The binder covers a patch of a bacterial protein, the putative Se/S carrier protein-like domain-containing protein, where a helical face meets strand and loop residues. The binder is a nanobody, numbered sequentially rather than by an antibody scheme.

Target: MDHLPLEKQERTLVFVLYSIHNVMKAEKVLRSQEVLFDTIPVPKEISADCGMAILVACDNRKRVRKMLENSGIDIKGIYLRTCGRYEKEND

Starting nanobody: QVQLVETGGGSVQAGDSLTLSCAASERIDSFNLIGWYRQVPGKEREPVAALLVSNGYTNYADSVEGRFTISRDNAKNTMYLRMSSLKPEDTAVYYCAAMGFDDGFDVYFYWGQGTQVTVSS

This is the structural model for those sequences.
Amino acid sequence: MDHLPLEKQERTLVFVLYSIHNVMKAEKVLRSQEVLFDTIPVPKEISADCGMAILVACDNRKRVRKMLENSGIDIKGIYLRTCGRYEKEND
Amino acid sequence: QVQLVETGGGSVQAGDSLTLSCAASERIDSFNLIGWYRQVPGKEREPVAALLVSNGYTNYADSVEGRFTISRDNAKNTMYLRMSSLKPEDTAVYYCAAMGFDDGFDVYFYWGQGTQVTVSS
């Protein structure tokens, strides 16, 4: 496991959820399936509130989206993080 | 039963600083997330600051970013909210909160009884 920590990778995905409750539930789901993730403050470019978001590697996009949806956790948005910039992905 | 007790509220002038304390009956590091909320009469309680216990990351409502700081002292089982450059719009009852899981997906919130902060212009 010689990978950089997710926050240091040049391209990652930020899953923004609707509440801290849902972030905590998402952590539990992802941990149960051994998906590598970090929980980070929601970037202010994305949201003005004090929420948290889920950071994952780009190659886990489909897996993570499906896992959260199957667990009843609605996703507010998915953002591609590239070199400190955020681009919202279309549904 | 977890008990949280806020202290440090009061009346101050715009531009002043104030630090709220929240003593917990259990270890702060036994929770998943700690935070501060506030409530203006007639409105819903809103989050002000959050601290993720596992890694220490913090976040703040945009309206208080750069002015408020959440922190903790695990040895004293106490969390804090340091508030600076206070504005009349910060007037509210402030609640500390600690959050963890019971079994399954249920998130349990523990709340203090609240402390009033009043900021006069």
């Amino acid at each position: 496991m010689d990978h950089l920590p997710l926050e240091k990778q040049e391209r990652t995905l930020v899953f923004v959820l609707y509440s801290i409750h849902n972030v905590m539930k998402a952590e539990k789901v992802l941990r149960s399936q051994e998906v590598l993730f970090d929980t980070i403050p929601v970037p202010k470019e994305i949201s003005a509130d004090c929420g948290m978001a889920i950071l994952v590697a780009c190659d886990n996009r489909k897996r993570v989206r499906k896992m959260l949806e199957n667990s009843g956790i609605d996703i507010k948005g998915i953002y591609l993080r590239t070199c400190g910039r955020y681009e919202k992905e279309n549904d | 039963q977890v008990q949280l007790v806020e202290t440090g509220g009061g009346s101050v002038q715009a531009g002043d600083s104030l630090t709220l304390s929240c003593a917990a009956s259990e270890r702060i590091d036994s929770f998943n997330l700690i935070g501060w909320y506030r409530q203006v009469p007639g409105k819903e309680r809103e989050p002000v600051a959050a601290l993720l216990v596992s890694n220490g990351y913090t976040n703040y409502a945009d309206s208080v970013e750069g002015r408020f700081t959440i922190s903790r002292d695990n040895a004293k089982n106490t969390m804090y909210l340091r508030m600076s450059s206070l504005k009349p719009e910060d007037t509210a009852v402030y609640y500390c909160a600690a959050m963890g899981f019971d079994d399954g997906f249920d998130v349990y919130f523990y709340w203090g009884q609240g402390t009033q902060v009043t900021v006069s212009s």

Every structure and effect on binding here comes from computation, not experiment. Each candidate carries substitutions in the binder and is compared with the baseline, the best design so far.

## Candidate 1

Asn59 in CDR2 lies against target Pro41 and Cys50 and hydrogen-bonds to Lys44 and the Gly51 backbone. How does glycine in place of Asn59 fare?

Result: Worse, by prediction. No reliable pose emerges, perhaps because glycine lacks a side chain to make those contacts.

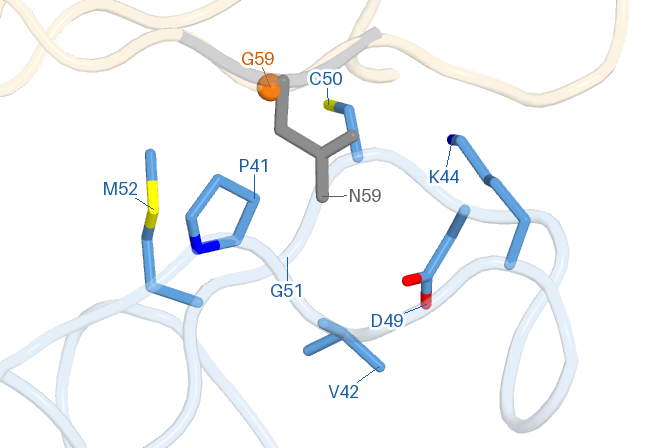
Glycine in place of Asn59, superimposed near target Pro41, Lys44 and Cys50, with the old side chain gray, the new residue orange and target residues blue. These views use one predicted model apiece and draw its polar contacts as dashes; the text follows the consensus of the predictions, so the two can differ.

## Candidate 2

Leu52 in CDR2 rests on target Thr39. With tyrosine in place of Leu52, how well does the nanobody bind?

Result: Less well, the model predicts. Its placement is uncertain; the long ring may fit poorly here.

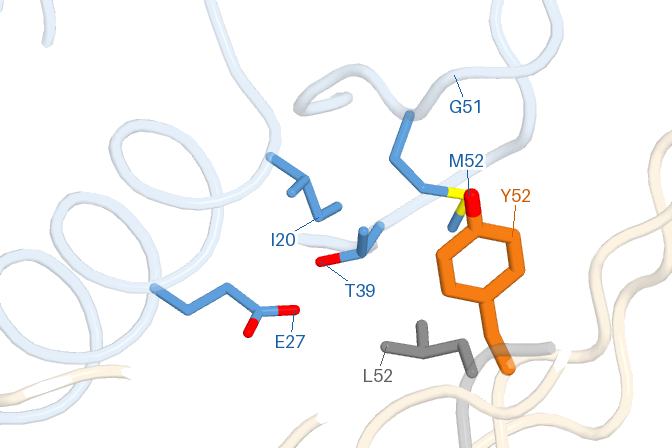
Tyrosine in place of Leu52, near target Glu27 and Thr39.

## Candidate 3

Asp103 in CDR3 has no lasting target contact. Can glutamate in place of Asp103 out-bind the baseline?

Result: No, a tie is predicted. Glutamate also makes no lasting contact, and small gains elsewhere bring no evident benefit.

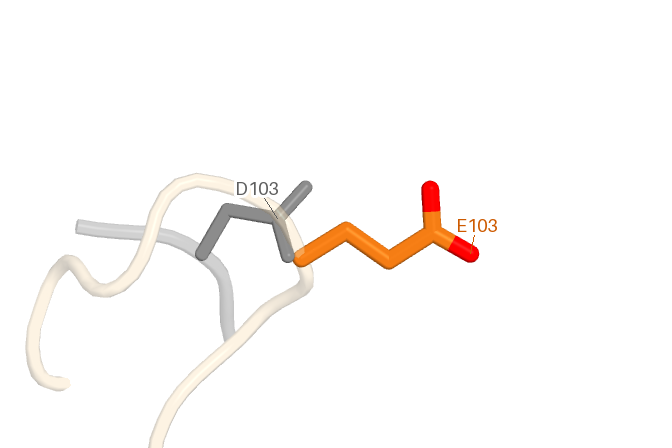
Glutamate in place of Asp103, with no target residue close enough to draw.

## Candidate 4

The backbone of Gly104 in CDR3 hydrogen-bonds to target Lys28. How does aspartate in place of Gly104 change affinity?

Result: Predicted affinity is about unchanged. The bond disappears, suggesting it contributes little.

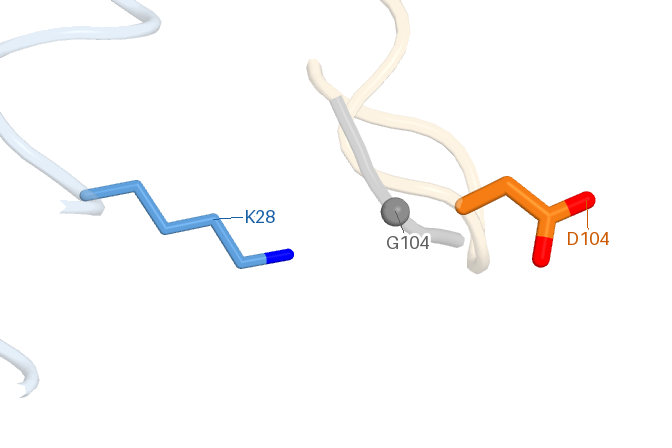
Aspartate in place of Gly104, near target Lys28.

## Candidate 5

Leu33 in CDR1 touches target Ile20. What follows from phenylalanine in place of Leu33?

Result: Improvement, as computed. The ring reaches target Met24 and Met52 as well as Ile20. Covering more of this hydrophobic patch probably outweighs losing the bond from binder Gly104 to target Lys28. Phe33 joins the baseline.

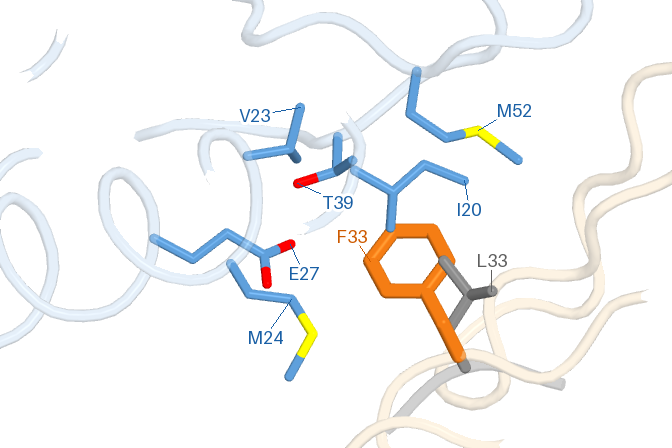
Phenylalanine in place of Leu33, near target Ile20, Met24 and Met52.

## Candidate 6

In CDR2, Ala50 grazes target Ile20, Cys50 and Met52, while Tyr57 hydrogen-bonds to target Glu7 and touches Ile40 and Pro41. How do isoleucine in place of Ala50 and arginine in place of Tyr57 rate together?

Result: Highly beneficial, by prediction. Isoleucine settles against the three residues alanine grazed, plausibly filling a hydrophobic gap. Arginine forms salt bridges with target Glu7 and Asp38, bonds to the Thr39 backbone and touches Pro41. Both enter the baseline, though this candidate cannot divide the credit.

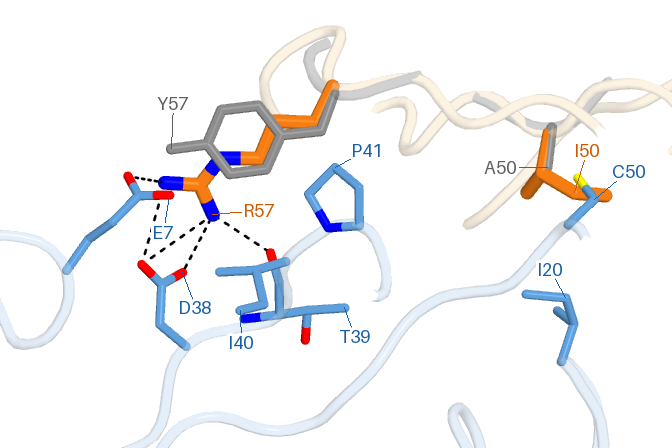
Isoleucine in place of Ala50 and arginine in place of Tyr57, near target Glu7, Ile20, Asp38 and Cys50.

## Candidate 7

Ile50 sits against target Ile20, Cys50 and Met52. How does lysine in place of Ile50 fare?

Result: Far worse in the model, with no dependable pose. Burying a charge among nonpolar side chains is probably costly.

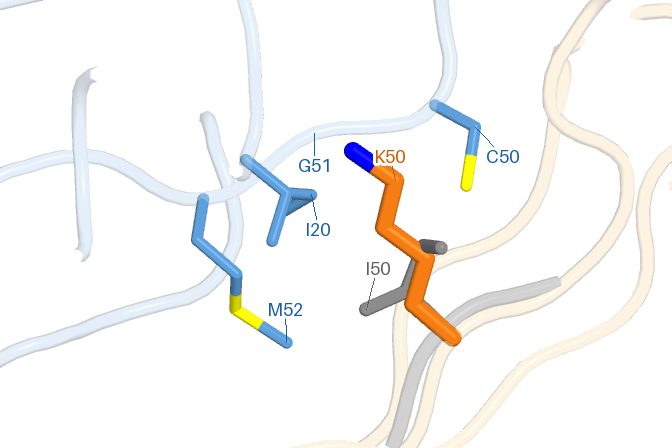
Lysine in place of Ile50, superimposed near target Ile20, Cys50 and Met52.

## Candidate 8

Asn59 now touches target Pro41 and hydrogen-bonds to Lys44 and the Gly51 backbone. With aspartate in place of Asn59, how well does the nanobody bind?

Result: Less well, by prediction. Aspartate keeps the backbone bond, adds packing and forms a salt bridge with target Lys44, so the contacts do not explain the decline.

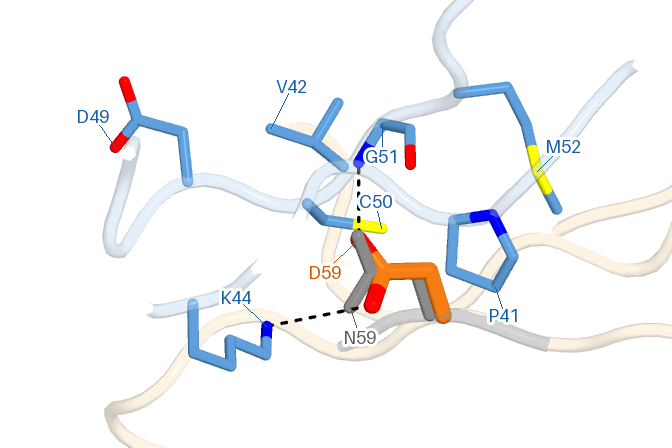
Aspartate in place of Asn59, near target Pro41, Lys44 and Gly51.

## Candidate 9

Phe33 now covers target Ile20, Val23, Met24 and Met52, while Arg57 engages target Glu7, Asp38, Thr39 and Pro41. Can asparagine in place of Phe33, with serine in place of Arg57, out-bind the baseline?

Result: No, it is predicted to fall far short. The binder shifts pose, with Asn33 bonding to the backbone of target Asn70 and Ser57 making no lasting contact. Lost hydrophobic packing may contribute, but neither substitution is isolated.

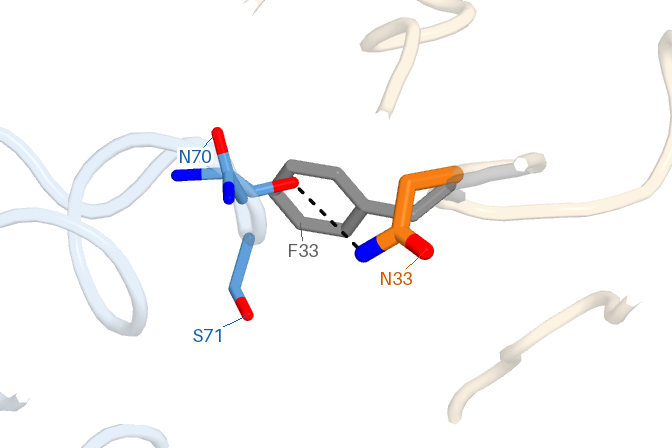
Asparagine in place of Phe33, in superimposed models near target Asn70 and Ser71.

## Candidate 10

Arg57 pairs with target Glu7 and Asp38, bonds to Thr39 and touches Pro41. How does alanine in place of Arg57 change affinity?

Result: Predicted affinity stays about level. Only the Pro41 contact remains, so the salt bridges appear dispensable, perhaps because water competes for them. This points to Ile50 as the likelier source of the gain in candidate 6.

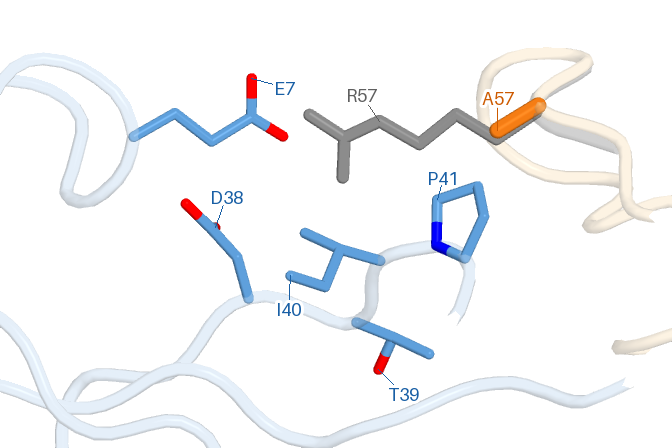
Alanine in place of Arg57, near target Glu7, Asp38 and Pro41.

## Candidate 11

Leu52 still rests on target Thr39. What follows from tryptophan in place of Leu52?

Result: Decline, as computed. Tryptophan hydrogen-bonds to target Glu27 and touches Ile20, Val23, Met24, Thr39 and Met52. However, binder Phe33 loses target Met24 and Met52, suggesting that the bulky ring crowds out a useful neighbor.

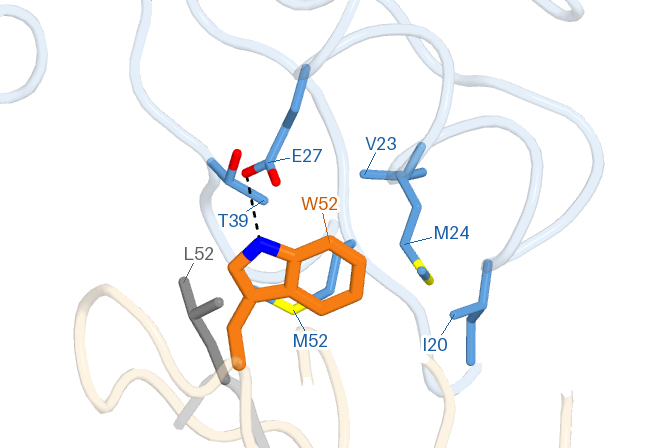
Tryptophan in place of Leu52, near target Met24, Glu27 and Met52.

## Candidate 12

Arg57 pairs with target Glu7 and Asp38, while Phe105 in CDR3 touches target Lys28 and bonds to it through its backbone. How do aspartate in place of Arg57 and tyrosine in place of Phe105 rate together?

Result: Very harmful, by prediction. In a different pose, Asp57 has no lasting contact and Tyr105 only brushes target Glu45. The target's acidic pair may repel aspartate, though either substitution could be responsible.

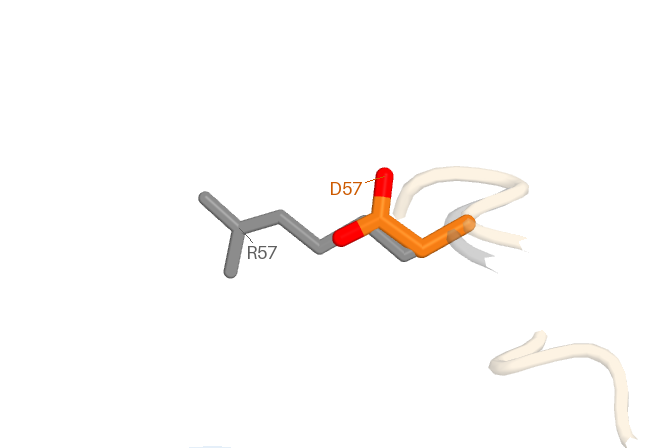
Aspartate in place of Arg57, in superimposed models with no target residue close enough to draw.

## Candidate 13

Gly100 in CDR3 grazes target Met24. How does tyrosine in place of Gly100 fare?

Result: Worse in the model. Tyrosine also just grazes Met24, and binder Phe105 loses its bond to target Lys28. The loop may need glycine's flexibility.

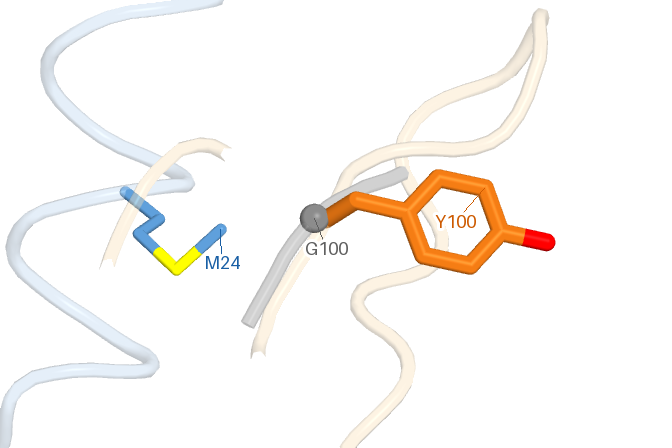
Tyrosine in place of Gly100, near target Met24.

## Candidate 14

Leu52 contacts target Thr39. With isoleucine in place of Leu52, how well does the nanobody bind?

Result: Less well, by prediction. Isoleucine adds target Ile40 and Met52, while polar contacts elsewhere are both gained and lost. The contacts offer no clear explanation.

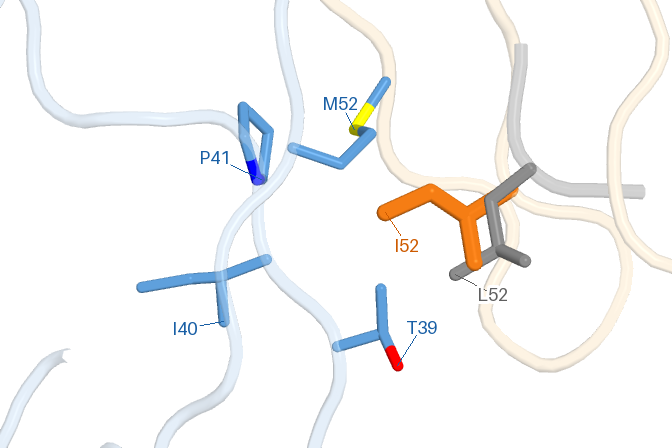
Isoleucine in place of Leu52, near target Thr39, Ile40 and Met52.

## Candidate 15

Phe33 covers target Ile20, Val23, Met24 and Met52. Can serine in place of Phe33 out-bind the baseline?

Result: No, it is predicted to fall far short. The pose changes, and serine bonds to the backbone of target Asn70. Since this substitution comes alone, it suggests that the ring anchors the binder on the hydrophobic patch.

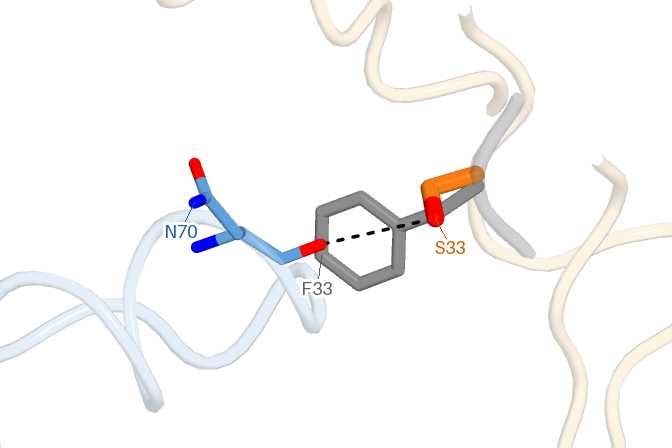
Serine in place of Phe33, in superimposed models near target Asn70.

## Candidate 16

Arg57 engages target Glu7, Asp38, Thr39 and Pro41. How does isoleucine in place of Arg57 change affinity?

Result: Predicted affinity is about the same. Like alanine, isoleucine keeps only Pro41, again suggesting that positive charge is optional here.

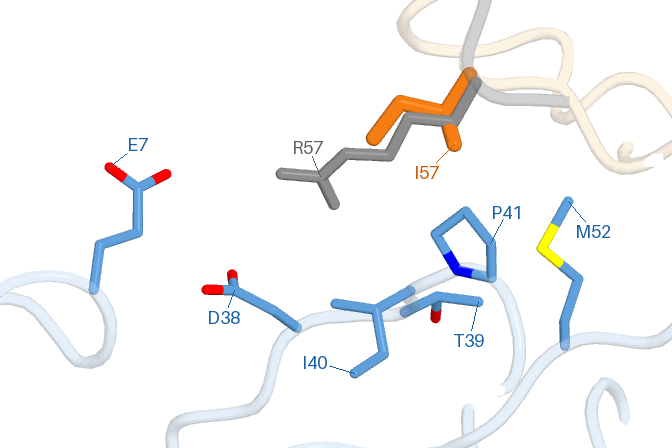
Isoleucine in place of Arg57, near target Glu7, Asp38 and Pro41.

## Candidate 17

Leu52 leans on target Thr39. What follows from histidine in place of Leu52?

Result: Improvement, as computed. Histidine keeps Thr39 and hydrogen-bonds to target Glu27. Binder Asn55 regains a bond to the Thr39 backbone, while binder Glu65 and Phe105 lose polar contacts with target Lys44 and Lys28. Unlike tryptophan, this compact ring reaches Glu27 without displacing binder Phe33, which may explain the gain. His52 is kept.

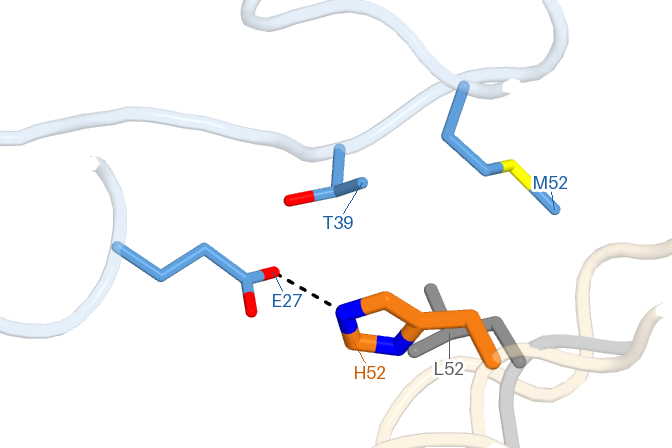
Histidine in place of Leu52, near target Glu27, Thr39 and Met52.

## What the target wants

The best design carries Phe33, Ile50, His52 and Arg57. It is predicted to bind far better than the starting nanobody, with a confidently modelled interface.

Final nanobody: QVQLVETGGGSVQAGDSLTLSCAASERIDSFNFIGWYRQVPGKEREPVAILHVSNGRTNYADSVEGRFTISRDNAKNTMYLRMSSLKPEDTAVYYCAAMGFDDGFDVYFYWGQGTQVTVSS

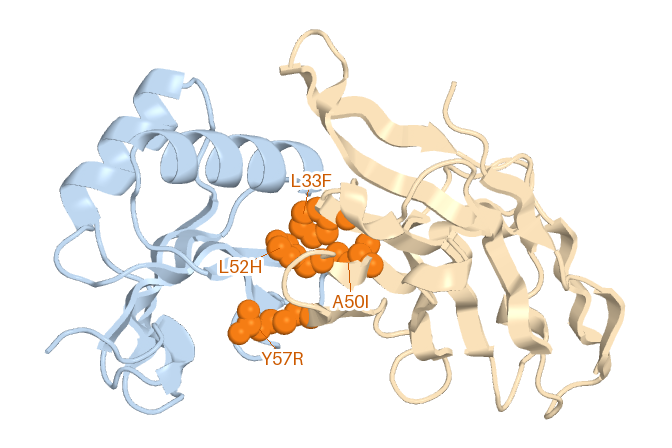
The final complex, with the target pale blue, the binder pale orange and the substituted side chains as orange spheres.

The predictions favor close hydrophobic packing on target Ile20, Val23, Met24, Cys50 and Met52, supplied by an aromatic ring at binder position 33 and a branched nonpolar side chain at 50. Beside them, position 52 does best with a compact ring that hydrogen-bonds to target Glu27, and 59 with neutral asparagine against the target's Gly51 backbone. Binder position 57 accepts arginine, alanine or isoleucine, all touching target Pro41, and the substitutions at 103 and 104 make little difference.

In the binder, the predictions argue against small polar residues at 33, lysine at 50, tyrosine, tryptophan or isoleucine at 52, glycine or aspartate at 59, and tyrosine at 100. Extra contacts and salt bridges alone do not guarantee better predicted binding.